# Side-chain replacements in a minibinder against a Kangiella phosphatase

The binder covered a surface of the protein-tyrosine-phosphatase from Kangiella sp. HZ709 where hydrophobic helix and strand residues lay beside acidic loops. All structures and outcomes described here were computed, and none was measured.

Target sequence: MITKTILKISFSTILQCHNKYKDDWGEFMSTILFVCLGNICRSPLAEGIFREKLKQHSLDGDFHLDSAAIKGYHVGKSPDKRAMMMAKINEYDISNLRAREITVSDFEKFDLIIGMDKKNIESLKDISPLIYHYKIKLMLDDYAPSLGLSELADPYKGNLNDFQTTIDHLEIACENLLKEFLEL

Starting binder sequence: GPDLAAMSDLELAEYVWTLKMLLQMSRLRAKVGAWTGDREAVYAEYERRKARIMAEYNRASPFFADRLRRQ

This is the structural model for those sequences.
Amino acid sequence: MITKTILKISFSTILQCHNKYKDDWGEFMSTILFVCLGNICRSPLAEGIFREKLKQHSLDGDFHLDSAAIKGYHVGKSPDKRAMMMAKINEYDISNLRAREITVSDFEKFDLIIGMDKKNIESLKDISPLIYHYKIKLMLDDYAPSLGLSELADPYKGNLNDFQTTIDHLEIACENLLKEFLEL
Amino acid sequence: GPDLAAMSDLELAEYVWTLKMLLQMSRLRAKVGAWTGDREAVYAEYERRKARIMAEYNRASPFFADRLRRQ
């Protein structure tokens, strides 16, 4: 009675559960979530830098980007003032971003979930259902292996030079992330 | 394609995700190429790649649906 209907529903559910956003071609957008501990330093910078690289290729309408925190210490707050200052100096604007805590539904909604350090990866895997672990990536290890660094250091207790170093590393990683989408 | 019956649930989930990523990459390359090259030829190549990826996706989805139903 309902065998083909059941298969259609299951197929449609699988397809729709991954991503709700469609571009102007009627195709699924690429969806990326950047994650760090507090969502005020590293992950807002990653989001802003990657958004600007997308704009430079006229692809910002083809991606849905977001960032989130492992811990809700700063929910609702703007990025760290030093992050916003150094971003602006480097011609990125992150001032409109607001911190939020990651939710379990994020692992279904986003195609890629990118942590900044190994503690982020551990926390993401603790929160995430096992079936989504394959989409969890490490920012520098996966997208900037040429740096020889596995982790993007937390600049929170650092100085403005530490924030500039963070931006420099994220520029390399974001460039390579975009190249993975475009050059295969 | 690969032997879907031999895949674990985790392997099958990752495979389906990989097909979606390949489809997205093909679309994005076509959009960039259409802005800088022969739009008609770019669209034709995209449609061929989409058809191949979708065929494999359609082959894999019944296995995934059956596996979920049995668990």

The 71-residue binder met this surface mainly through its first helix. Each variant was made from, and compared with, the best design so far, called the reference. All replacements were in the binder.

## The first helix and the acidic loops

Ala13Met+Glu14Leu+Arg27Phe was predicted to be strongly deleterious, and the variant had no reliable pose. In the reference, Ala13 and Glu14 lay against target Tyr134, while Arg27 formed salt bridges with target Asp23 and Asp62. Losing those bridges or crowding the tyrosine could have been responsible, but the replacements were not separated.

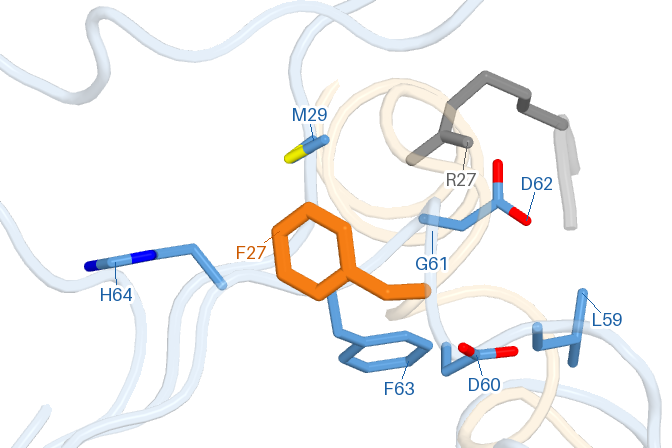
Arg27Phe overlaid on the reference pose near target Met29, Asp62 and Phe63, with the old side chain gray, the new one orange and target residues blue. These views use one predicted model apiece and draw its polar contacts as dashes; the discussion ignores those that don't recur across predictions.

Gln24Arg was predicted to be strongly deleterious as well. Glutamine had hydrogen-bonded to target Ser30 and the Met29 backbone. Arginine kept the backbone bond and traded the other for a salt bridge with target Asp111. However, the pose shifted, parting binder Trp17 from target Lys135 and binder Met21 from target Leu112. The bulky guanidinium group may have fitted poorly despite its complementary charge.

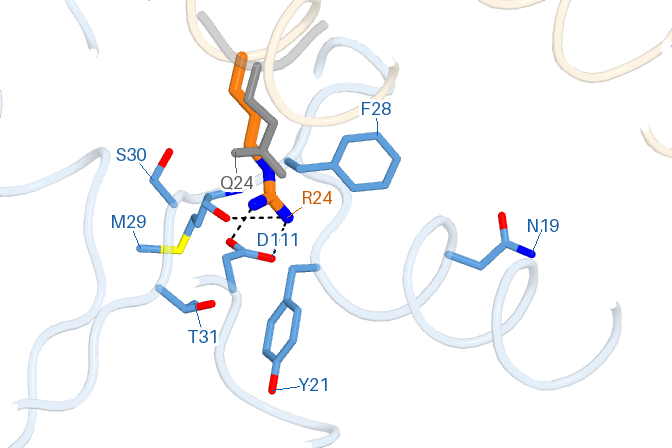
Gln24Arg beside target Phe28, Met29, Ser30 and Asp111.

For Lys31Val+Phe64Met+Ala65Met, the predicted effect was severely deleterious, with no dependable placement on the target. Lys31 had paired with target Asp23, Asp24 and Asp62, whereas the two second-helix residues had no persistent contacts. A short, uncharged valine cannot serve that acidic cluster, making it the likeliest cause, though an unproven one.

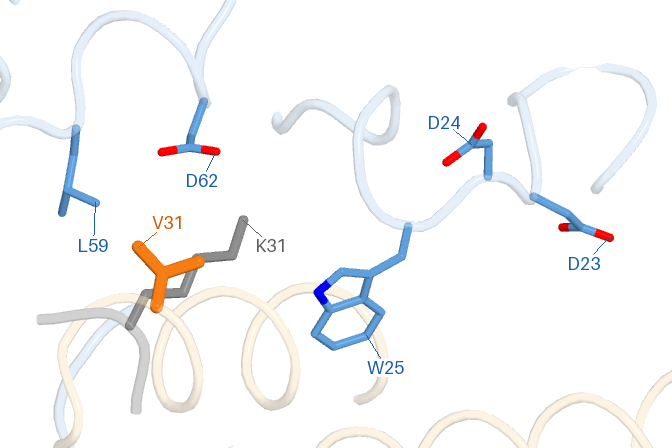
Lys31Val near target Asp23, Asp24, Trp25 and Asp62.

Ala30Gly was predicted to be neutral and was not kept. Although the pose differed, neither residue at this first-helix position held a contact with the target, so removing the methyl group apparently cost little.

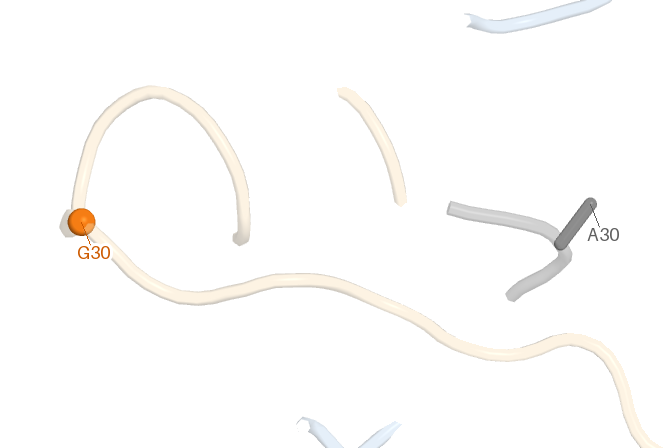
Ala30Gly with the old binder overlaid on the new pose and no target residue close enough to draw.

Leu10Glu+Gln24Lys+Met25Lys was predicted to be beneficial and became the reference. Glu10 lay against target Leu130 and Ile131, as leucine had. Lys25 retained target Phe181 but gave up Glu180. Lys24 kept the bond to the target Met29 backbone and added a salt bridge with Asp111. As with arginine, binder Met21 lost target Leu112, but Trp17 now kept its contacts. The slimmer lysine may have supplied the charge with less disruption, although no single replacement could be credited.

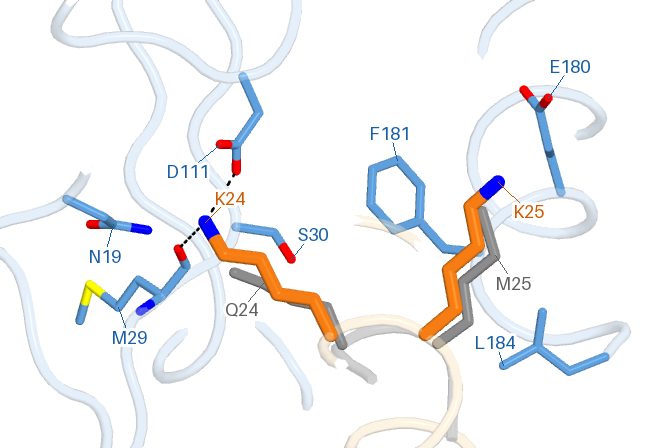
Gln24Lys and Met25Lys near target Met29, Ser30, Asp111, Glu180 and Phe181.

## The rim of the interface and the second helix

The prediction for Trp35Phe was neutral, leaving the reference unchanged. Tryptophan had rested against target Ser58 at the edge of the site, and the smaller ring made no lasting contact. That packing therefore seemed to contribute little.

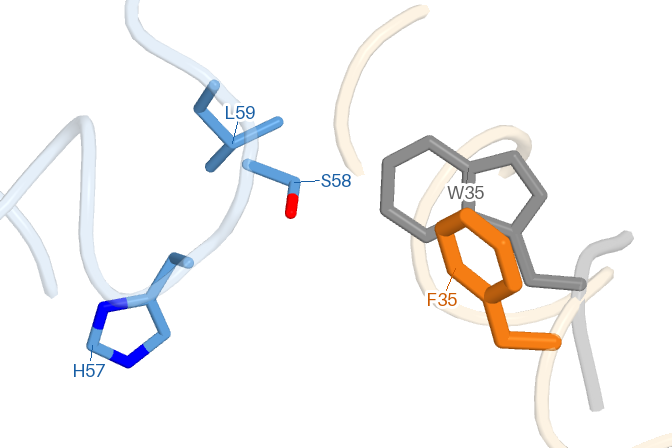
Trp35Phe near target His57, Ser58 and Leu59.

Pro62Arg, in the second helix, was predicted to be beneficial and was carried forward. Neither residue engaged the target steadily, but the pose moved and binder Lys25 reached target Glu183. The effect was probably indirect, perhaps through freeing the helix backbone from proline or adding positive charge opposite an acidic surface.

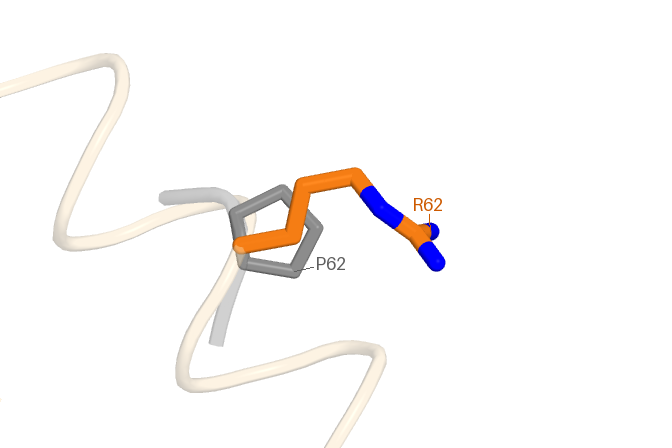
Pro62Arg with the old binder overlaid on the new pose and no target residue close enough to draw.

Glu47Asp proved neutral in the prediction and was set aside. It shortened a second-helix side chain that stayed clear of the target. Elsewhere, binder Lys25 and Arg29 lost target Glu183, while packing appeared against target Leu7, Phe28 and Leu184, changes that may have offset one another.

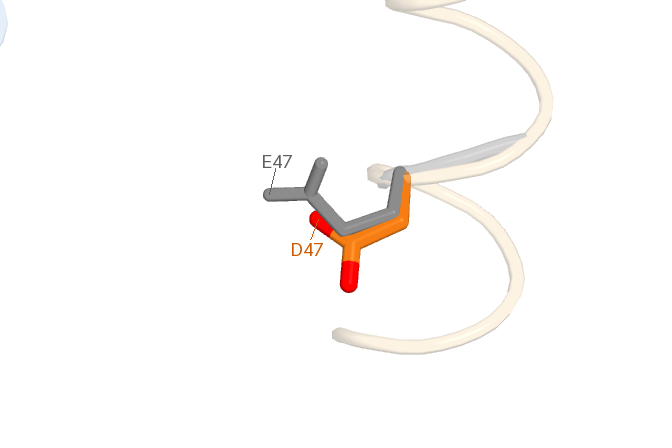
Glu47Asp with the old binder overlaid on the new pose and no target residue close enough to draw.

Arg29Lys+Arg48Glu+Ala65Phe was also predicted to be neutral and was not adopted. Lys29 preserved arginine's salt bridge with target Glu183, suggesting that either cation could serve. Position 48 remained out of contact, and new packing of Phe65 against target Phe11 brought no net gain in this combination.

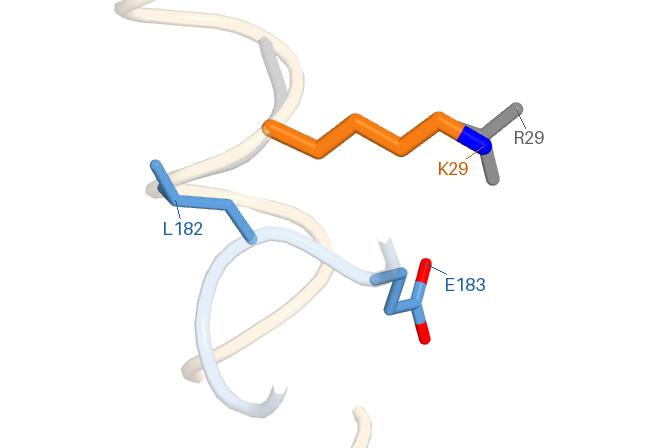
Arg29Lys beside target Leu182 and Glu183.

## The central contacts and their surroundings

A strongly deleterious effect was predicted for Leu28Tyr+Arg29Gln+Lys50Pro. Leu28 had nestled against target Asp62, Phe63 and Phe181. Tyrosine kept these neighbors and added hydrogen bonds to Ser30 and Asp62, but the pose shifted and binder Trp17 lost target Lys135. Gln29 exchanged the salt bridge with target Glu183 for packing on Leu182 and Leu184. Pro50 replaced a lysine that only grazed target Phe28, and may have distorted the second helix. Crowding, lost charge and helix disruption were all plausible causes.

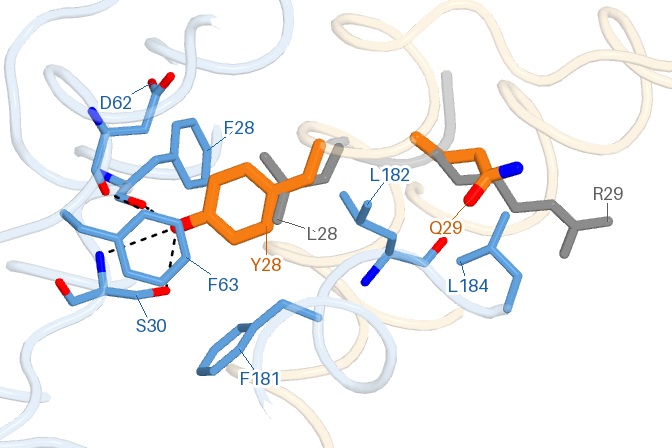
Leu28Tyr and Arg29Gln among target Ser30, Asp62, Phe63, Phe181 and Leu184.

Glu14Gln+Lys20Glu+Lys25Gln was predicted to be deleterious. Gln14 still lay on target Tyr134, and Gln25 kept Phe181 and bonded to the Glu180 backbone while losing Glu183. Lys20 had formed a salt bridge with target Asp111, and glutamate put a like charge there instead. This repulsion probably outweighed its new hydrogen bond to target His18, though it was not tested alone.

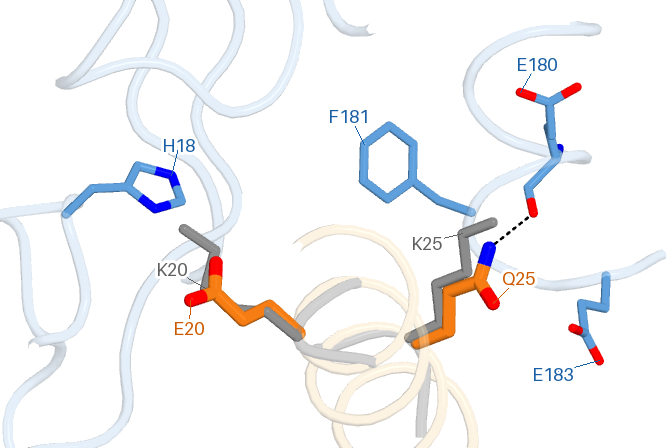
Lys20Glu and Lys25Gln near target His18, Glu180, Phe181 and Glu183.

With Lys50Arg the predicted effect was neutral, and the reference stood. The pose shifted and the glancing contact with target Phe28 disappeared. Both residues are cationic and suit a helix, which may explain the tolerance.

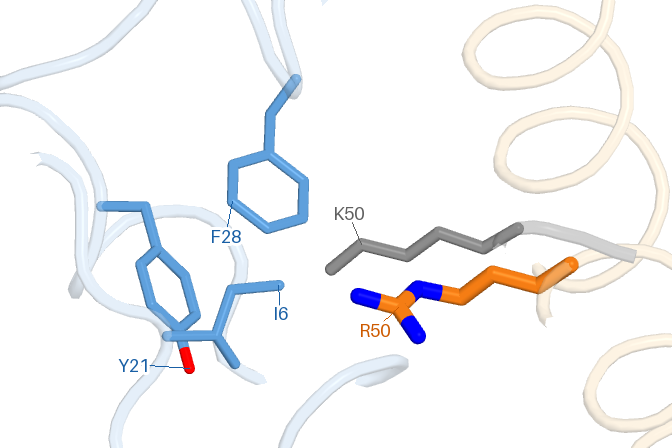
Lys50Arg near target Ile6, Tyr21 and Phe28.

Tyr46Glu, in the second helix, was predicted to be deleterious. Tyrosine had no steady partner on the target, and glutamate only brushed target Tyr21. The pose moved, with binder Tyr43 gaining target Cys17 and Tyr21. These contacts did not explain the decline; the ring may have supported the binder's own fold.

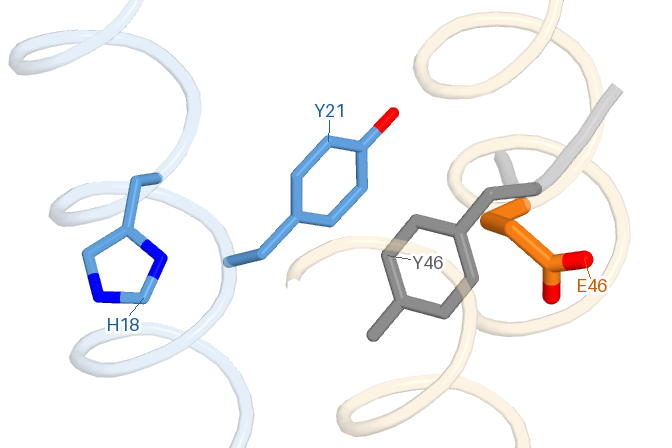
Tyr46Glu near target His18 and Tyr21.

Trp17Ile alone was predicted to be strongly deleterious, leaving no credible pose. The indole had packed against target Leu112, Tyr134 and Lys135 and hydrogen-bonded to the Asp111 backbone. Isoleucine offers neither a broad ring nor a side-chain hydrogen-bond donor, so hydrophobicity alone appeared insufficient.

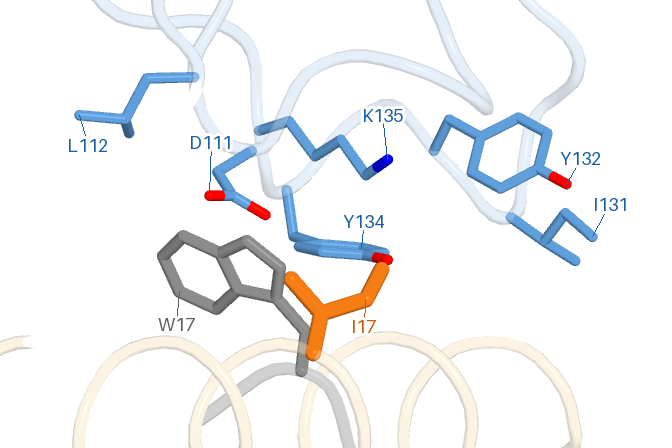
Trp17Ile overlaid on the reference pose among target Asp111, Leu112, Tyr134 and Lys135.

## The edge of the site near target Ser58

Trp35Arg was predicted to be beneficial and was retained. In the current reference, tryptophan no longer held a contact, whereas arginine hydrogen-bonded to the backbone of target His57 and Ser58. The pose shifted, and binder Arg29 gained a bond to the target Leu182 backbone. Binder Lys31 gained a salt bridge with target Asp23, while binder Arg27 lost one with Asp62. A long, flexible donor seemed to suit this edge better than either aromatic ring.

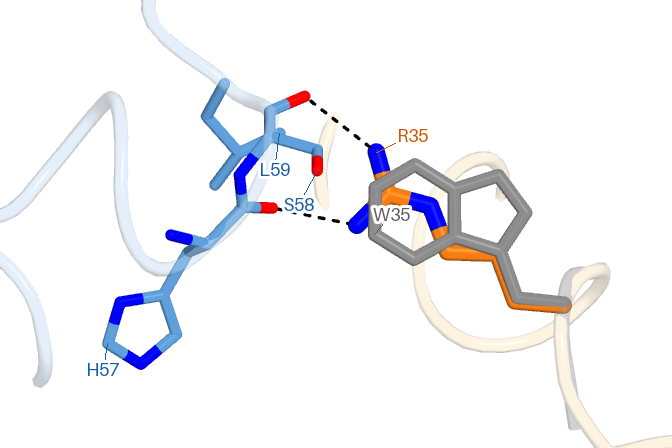
Trp35Arg beside target His57, Ser58 and Leu59.

## The resulting complex

The best design carried Leu10Glu+Gln24Lys+Met25Lys+Pro62Arg+Trp35Arg. It was predicted to be far better than the start, with a confidently modelled interface.

Final binder sequence: GPDLAAMSDEELAEYVWTLKMLLKKSRLRAKVGARTGDREAVYAEYERRKARIMAEYNRASRFFADRLRRQ

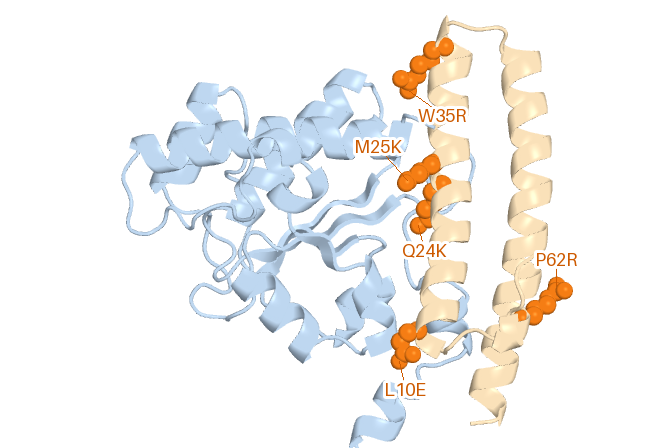
The whole final complex, with the target pale blue, the binder pale orange and side chains that differ from the start as orange spheres.

## What the target favors

The predictions favored tryptophan at binder position 17, against target Leu112, Tyr134 and Lys135, the clearest requirement from a single replacement. The best design also kept small Ala13 beside target Tyr134, and hydrophobic Met21 and Leu28 against target Phe181, although their individual contributions were not isolated.

Around these residues, the predictions favored positive side chains: binder Lys20 and Lys24 at target Asp111, Arg27 and Lys31 at the Asp23, Asp24 and Asp62 cluster, and arginine or lysine at position 29 near Glu183. Evidence for these came from combined replacements. Arginine was individually favored at position 35, where it bonded to the target backbone, and at position 62, where it acted without direct contact.

The predictions argued against isoleucine at position 17, arginine at 24 and glutamate at 46. Less certainly, they disfavored an acid facing target Asp111, hydrophobic residues at 27 or 31, and tyrosine at 28 combined with glutamine at 29 and proline at 50. Added contacts did not by themselves signal a better design.